Target, a response regulatory domain-containing protein from Sphingomonadaceae (possibly a single domain of it): MSDALENKHVLIVEDEYFIASDLKKSLAAKGAHIVGPVGDLVGGLRLADSERVDAAILDVNLGGSNSYPLADRLAEREVPHIFVTGYDGWSMPEQYQHTPRISKPFCVTQVIKMIEDLFETGSP

Starting antibody Fv, heavy and light variable domains: VH: QVQLQQSGAELMKPGASVKISCKATGYNFNRYAIEWVKQRPGHGLEWIGEIIIVFGIAHYNEKFKGKATFTADKSSNTAYMQLSSLTSEDSAVYYCARHRIWSRKGFDYWGQGTSVTVSS VL: DIKMTQSPSSMYASLGERVTITCKASQDINDYLNWFQQKPGKSPKTLIYRADNLADGVPSRFSGSGSGQDYSLTISSLEYEDMGIYYCLQYYSLLSTFGSGTKLEIK

The site spanned helical target residues (D72, A75, E76, E94, Q95, Q97, M114 and D117–F119), strand residues H81 and I82, and loop residues E78–P80, H98–P100, S123 and P124. It combined acidic and polar side chains with a nonpolar patch around P80, P100, M114 and L118. In the starting model, CDR-H3 reached both this patch and target D72 and E78, CDR-H1 and CDR-H2 lay along target M114–F119 and H98, and the light chain faced target E94–H98.

All structures and binding outcomes described here were computational predictions, and none was measured experimentally. Residues are numbered sequentially along each chain, rather than by an antibody convention. Each round was compared with the baseline, the top-ranked design at that point, beginning with the starting Fv.

## Round 1: heavy R100I and light Y91E

Heavy R100I with light Y91E was predicted to be tolerated, ranking about level with the baseline. In CDR-H3, isoleucine gave up the arginine's salt bridge to target E78 and found no lasting partner. In CDR-L3, Y91 had only grazed target H98, whereas E91 formed a backbone hydrogen bond to it. Heavy E50 and I101 lost their contacts with that histidine, and heavy R104 gained one with target Q95. Gains and losses may have cancelled, and neither swap was kept.

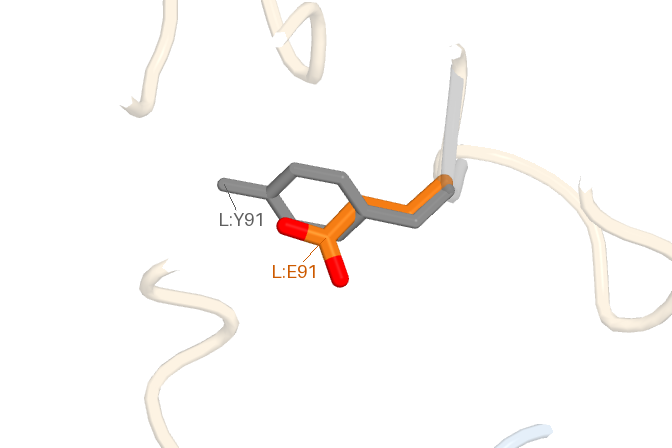
Light Y91E, with the old side chain in gray and the new in orange; target residues, blue in the close-ups, were too distant to be drawn here. Throughout, dashed lines are the polar contacts of just the one model drawn; the description keeps to bonds found in a majority of the models.

## Round 2: heavy S103G and light S96W

The pairing of heavy S103G and light S96W outperformed the baseline in silico. Light S96 in CDR-L3 had made no consistent contact, while the much larger tryptophan reached target H98, whose imidazole ring suits an aromatic neighbour. Heavy position 103 stayed peripheral, although glycine may have given CDR-H3 more freedom. The Fv also settled differently: heavy W102 gained target V79 and heavy R104 gained target E78, while heavy N30 and K74 released target D117 and heavy I101 loosened from target P100. Credit could not be divided between the swaps, and both entered the baseline.

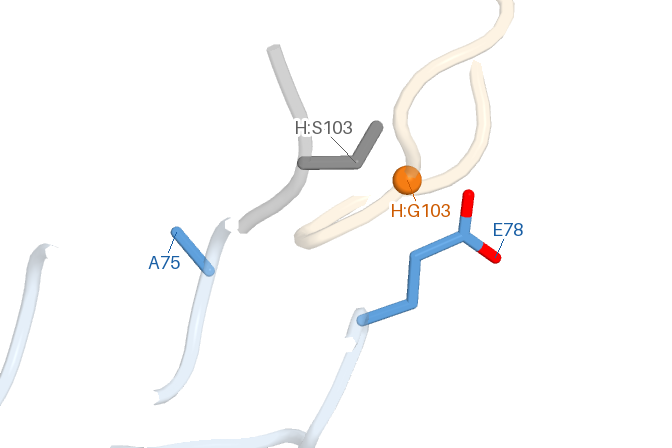
Heavy S103G, shown with target A75 and E78.

## Round 3: heavy I101D and R104K

Heavy I101D and R104K together ranked far lower, and the complex could not be modelled reliably. In the baseline, I101 lay loosely beside target H98 and P100, while R104 formed a salt bridge with target E76 and contacted target E78, partly through a backbone hydrogen bond. Aspartate may have been unwelcome beside a proline on an already acidic surface, and lysine lacks arginine's broad, flat end group. Either could have been responsible, and both were discarded.

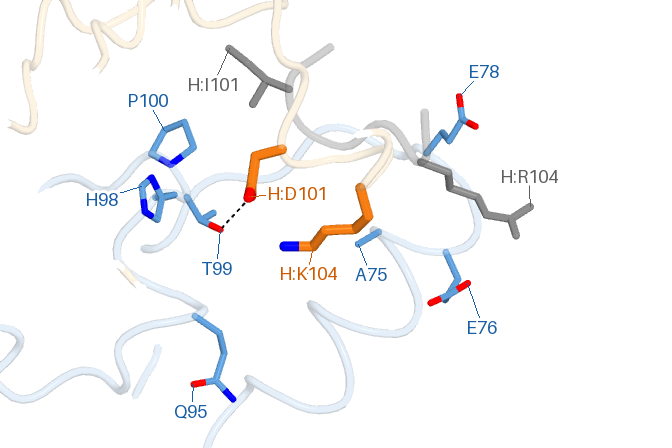
Heavy R104K and I101D, shown with target A75, E76, E78, Q95, H98, T99 and P100.

## Round 4: heavy V54F and light S93I

Combining heavy V54F with light S93I was predicted to weaken binding. Heavy V54 in CDR-H2 had rested against target D117; phenylalanine instead reached target I82, P100, M114 and L118, much of which heavy F55 already covered. Light S93 had touched target E94 and Q95, but isoleucine retained only E94. Heavy N28 and N30 also gained hydrogen bonds to the target backbone, so the richer contact pattern did not explain the decline. A hydrophobic side chain may have suited the polar E94–Q95 surface poorly. The baseline was retained.

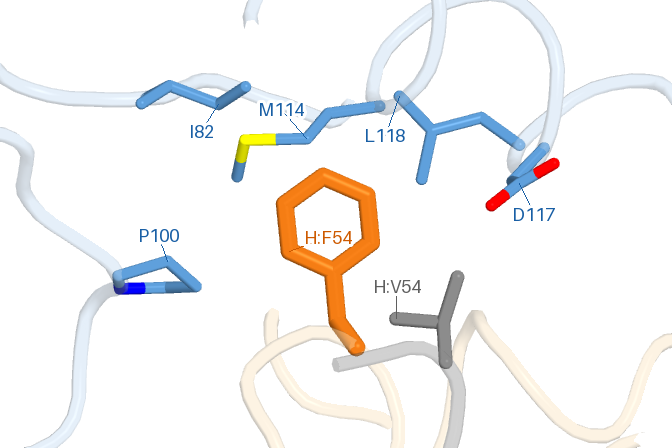
Heavy V54F, shown with target I82, P100, M114, D117 and L118.

## Round 5: heavy I52R and F55H

Two CDR-H2 swaps, heavy I52R and F55H, were predicted to be severely damaging and left no dependable model of the complex. I52 had sat at the margin of target H98, and F55 had covered target P100, M114 and L118. The more polar histidine was probably a poorer match for that nonpolar patch, and arginine may have been too long for the space beside H98. Their effects were not separated, and neither was carried forward.

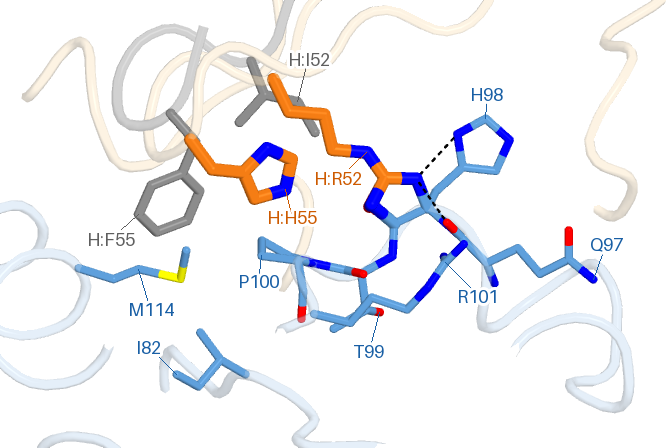
Heavy F55H and I52R, shown with target I82, Q97, H98, T99, P100, R101 and M114.

## Round 6: heavy N28T

Heavy N28T left the ranking essentially unchanged. This CDR-H1 asparagine had only brushed target T121 and G122, and threonine brushed G122 alone. Exchanging small polar residues at the rim apparently mattered little, and N28 stayed.

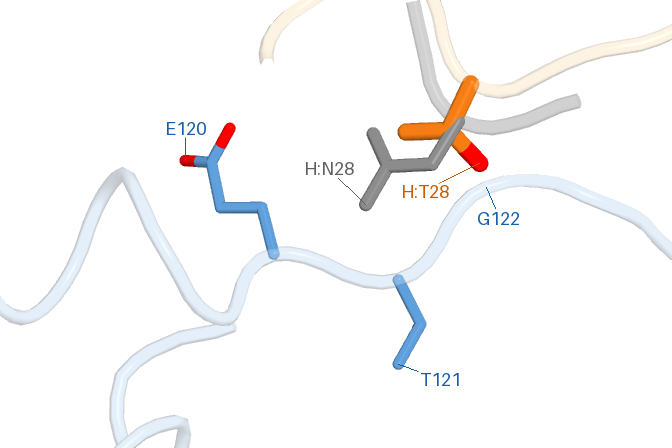
Heavy N28T, shown with target E120, T121 and G122.

## Round 7: light L94Y

Light L94Y scored about the same as the baseline. Leucine and tyrosine both lay against target Q97 and H98 from CDR-L3, and tyrosine added a hydrogen bond to H98. That bond brought no evident gain, perhaps because it only compensated for displaced water. Leucine was retained.

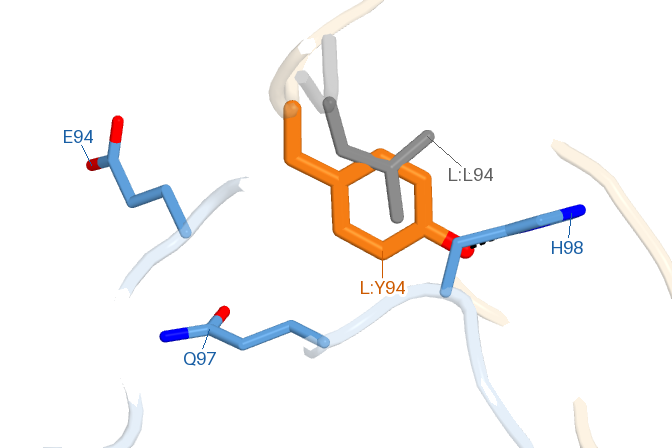
Light L94Y, shown with target E94, Q97 and H98.

## Round 8: light W96F

With light W96F, the design underperformed in silico. Phenylalanine still contacted target H98, and heavy H99, I101 and R104 gained contacts with target H98, P100 and E76, respectively, so the contacts alone did not account for the loss. The larger indole surface, or its ability to donate a hydrogen bond, may have served the histidine better. This single swap supported a specific contribution from W96, which remained in place.

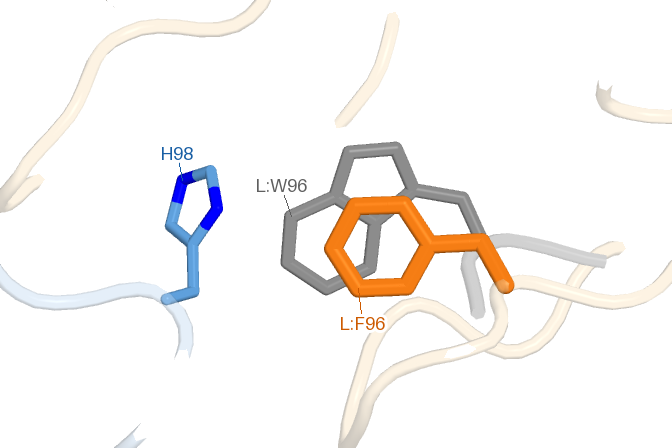
Light W96F, shown with target H98.

## Round 9: heavy W102V

Heavy W102V scored far below the baseline, and no credible binding geometry emerged. The CDR-H3 tryptophan had lain across target V79, P80, H81, P100 and L118 and hydrogen-bonded to the backbone of H81. Valine is also hydrophobic, but is much smaller and has no side-chain donor. The result suggested that W102 anchored the interface, and the swap was rejected.

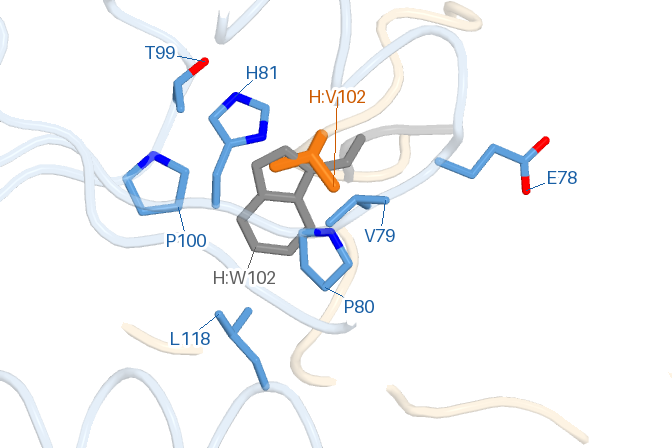
Heavy W102V, shown with target E78, V79, P80, H81, T99, P100 and L118.

## Round 10: heavy N28Y and F55W

Heavy N28Y plus F55W ranked lower than the baseline. Tyrosine extended the faint contact of N28 along target T121–P124, while tryptophan met the same target residues as F55 had: P100, M114 and L118. The contacts offered no clear cause. Covering a probably mobile chain end may have been worth little, or the larger ring at heavy 55 may have fitted less well. Both swaps were dropped.

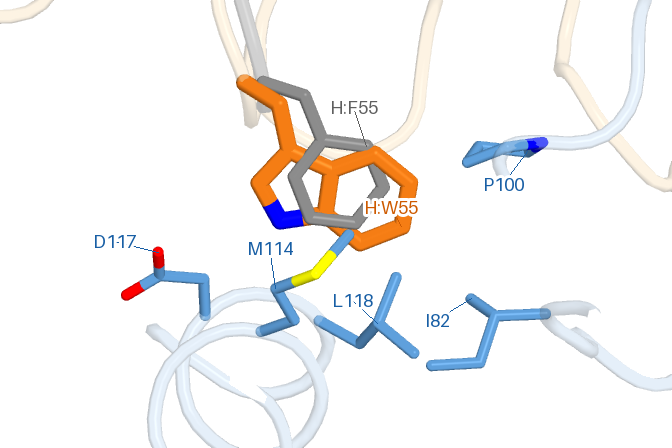
Heavy F55W, shown with target I82, P100, M114, D117 and L118.

## Round 11: heavy W102M and R104N

Introducing heavy W102M and R104N was predicted to weaken binding greatly. Methionine stayed near target P80, H81 and P100 and reached T99, but lost V79, L118 and the hydrogen bond to the H81 backbone. Asparagine touched only target A75, giving up the arginine's interactions with target E76 and E78. The outcome agreed with a need for tryptophan at heavy 102, although the shorter residue at 104 could also have contributed. The baseline was unchanged.

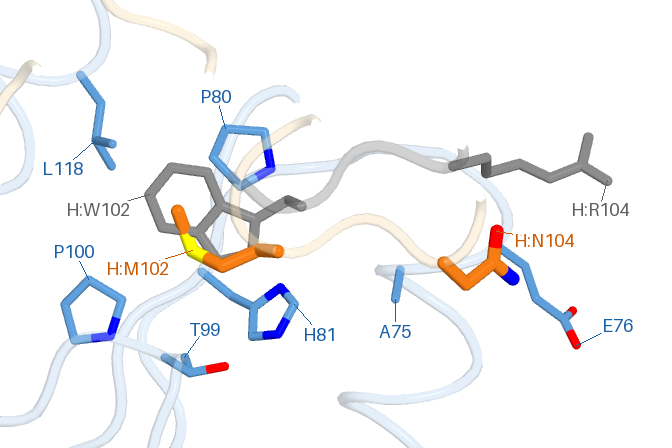
Heavy W102M and R104N, shown with target A75, E76, P80, H81, T99, P100 and L118.

## Round 12: heavy V54T and light Y92V

The design carrying heavy V54T and light Y92V scored below the baseline. Threonine kept the valine's contact with target D117 and added L118, and light V92 still touched target Q95, though with less surface than an aromatic ring offers. Elsewhere, heavy N30, R31 and F55 gained contacts, but heavy R104 let go of target E78 and light R50 lost its salt bridge to target E76. Those indirect losses may have outweighed the gains, and neither swap was adopted.

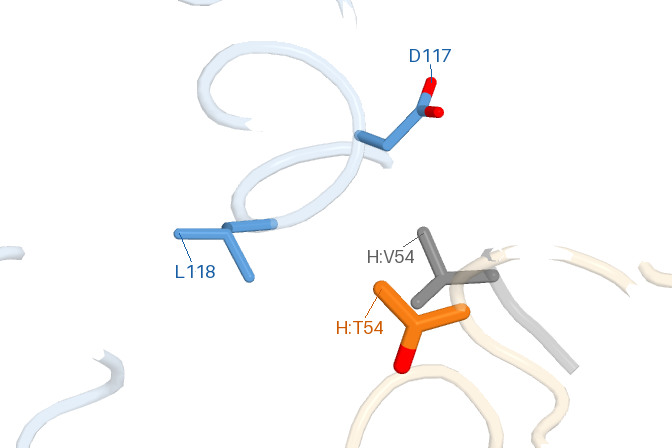
Heavy V54T, shown with target D117 and L118.

## Round 13: heavy I52T

On its own, heavy I52T was predicted to be damaging. Like isoleucine, threonine made only glancing contact with target H98. Heavy R31 gained target P80, while heavy R104 lost its salt bridge to target E76. Threonine may have surrendered nonpolar bulk without placing its hydroxyl near a partner. It was not kept.

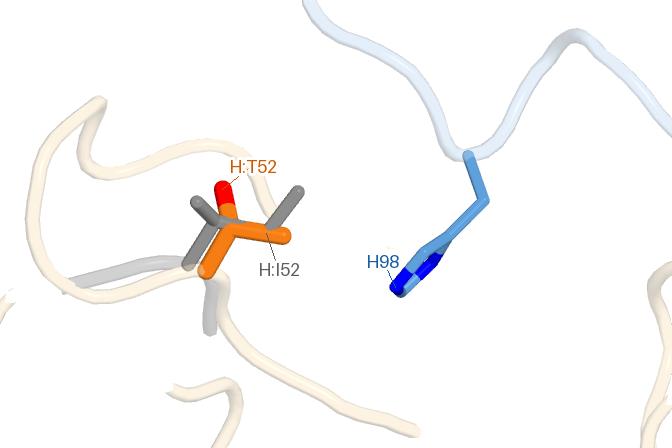
Heavy I52T, shown with target H98.

## Round 14: heavy I52Q

Heavy I52Q was predicted to strengthen binding. Where isoleucine had merely skimmed target H98, glutamine hydrogen-bonded to its backbone. Given the threonine result, polarity alone seemed insufficient; the longer, neutral side chain probably delivered its amide at the right distance. Q52 joined the baseline.

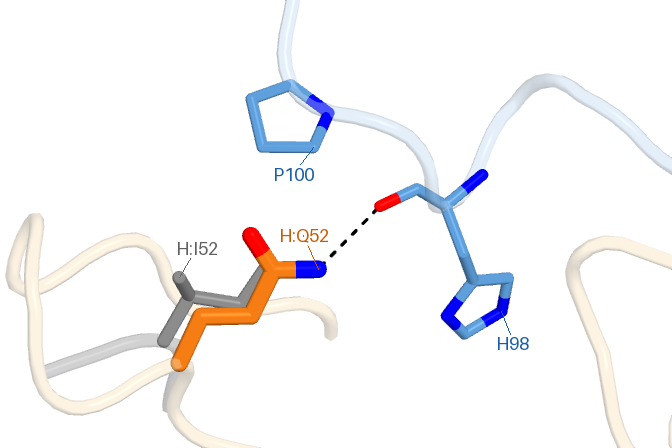
Heavy I52Q, shown with target H98 and P100.

## Round 15: heavy R31S and light Y92E

Heavy R31S together with light Y92E underperformed the new baseline in silico. In CDR-H1, serine lost the hydrogen bond that R31 had made to the backbone of target L118. Light Y92 had lain against target Q95 and hydrogen-bonded to it, whereas glutamate scarcely reached it. Heavy R100 also traded its salt bridge with target E78 for a hydrogen bond to that residue's backbone. Both swaps made the Fv more negative against an acidic site, a plausible further penalty, and both were discarded.

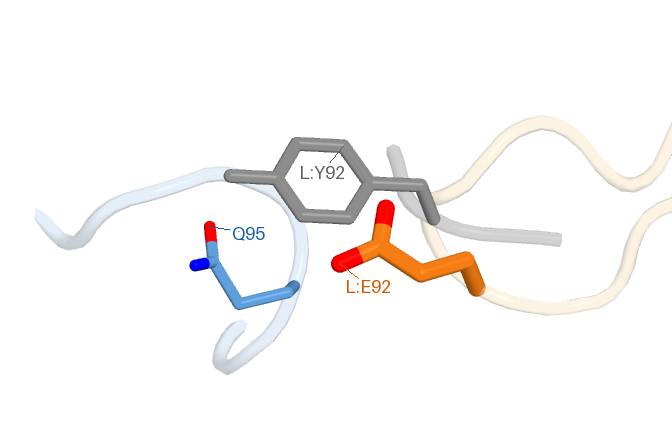
Light Y92E, shown with target Q95.

## Round 16: heavy Q52A and light L94Y

When heavy Q52A accompanied light L94Y, the design ranked far lower. Alanine abolished the glutamine's bond to the target H98 backbone. Light Y94 kept contact with target Q97 and H98 and hydrogen-bonded to H98 and the E94 backbone. Heavy N30 gained bonds to the target backbone, but heavy H59 lost target H98 and light S93 lost target E94. Because L94Y had been tolerated on an earlier baseline, Q52A was the likelier cause, although a combined effect was possible. Neither was retained.

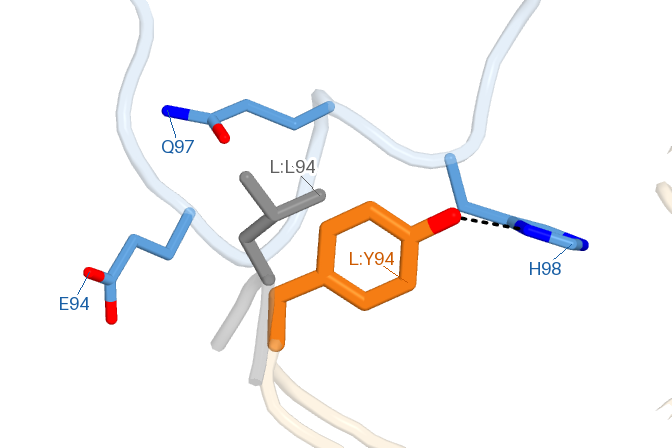
Light L94Y, shown with target E94, Q97 and H98.

## Round 17: heavy A33S and R104Y

Heavy A33S with R104Y was predicted to be advantageous. Neither alanine nor serine at position 33 in CDR-H1 engaged the target consistently. Tyrosine preserved the arginine's contact with target A75 and E76 but gave up the salt bridge to E76, indicating that a positive charge was not essential there. A flat ring may have covered this helix well, or S33 may have acted indirectly. Both swaps were carried forward.

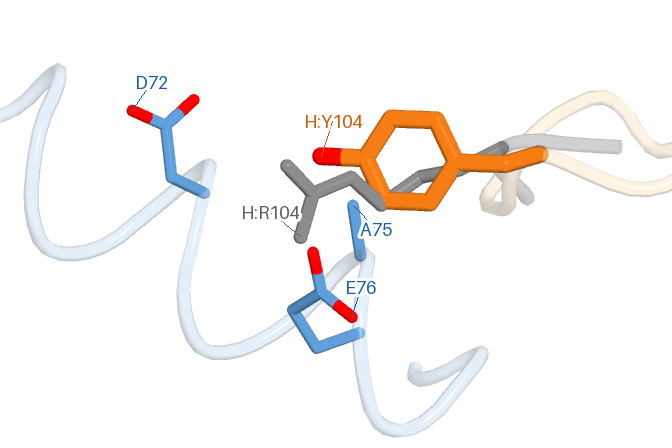
Heavy R104Y, shown with target D72, A75 and E76.

## Final design and site preferences

The round 17 design was the best overall. It carried heavy A33S, I52Q, S103G and R104Y and light S96W, ranked far higher than the starting Fv, and had a confidently predicted interface.

Final sequence: VH: QVQLQQSGAELMKPGASVKISCKATGYNFNRYSIEWVKQRPGHGLEWIGEIQIVFGIAHYNEKFKGKATFTADKSSNTAYMQLSSLTSEDSAVYYCARHRIWGYKGFDYWGQGTSVTVSS VL: DIKMTQSPSSMYASLGERVTITCKASQDINDYLNWFQQKPGKSPKTLIYRADNLADGVPSRFSGSGSGQDYSLTISSLEYEDMGIYYCLQYYSLLWTFGSGTKLEIK

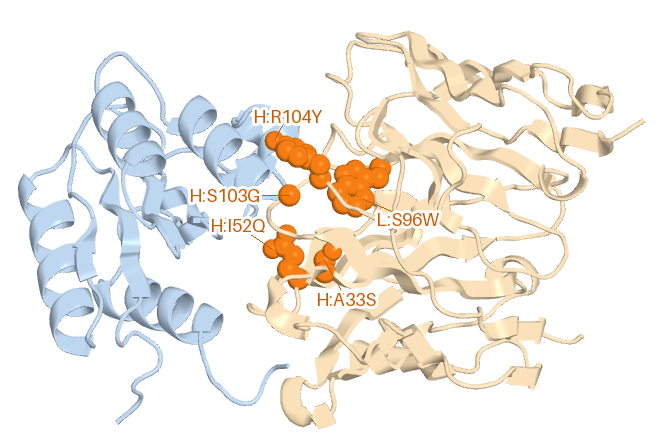
The whole final complex, with the target in pale blue, the binder in pale orange and side chains that differ from the start as orange spheres.

The predictions favored an interface built around the target's nonpolar patch and H98. At the patch, they favored tryptophan at heavy 102, covering target V79–H81, P100 and L118 while bonding to the H81 backbone, with phenylalanine at heavy 55 over target I82, P100, M114 and L118. Around target H98, they favored tryptophan at light 96, which both contacted and hydrogen-bonded to the histidine in the final model, and glutamine at heavy 52 to reach its backbone. Leucine and tyrosine both served at light 94.

Evidence at the edges came mostly from paired swaps. It favored a long or aromatic side chain at heavy 104 against target A75 and E76, tyrosine at light 92 against target Q95, and arginine at heavy 31 near the target L118 backbone. Heavy R100 and light R50 complemented target E78 and E76, although R100 was replaceable in one pairing.

The clearest changes to avoid were shrinking heavy W102 or light W96 and placing a short side chain at heavy 52. Less certainly, the predictions disfavored acidic residues at heavy 101 and light 92, and extra bulk at heavy 28, 54 and 55, where broader or equivalent contact came with a lower rank.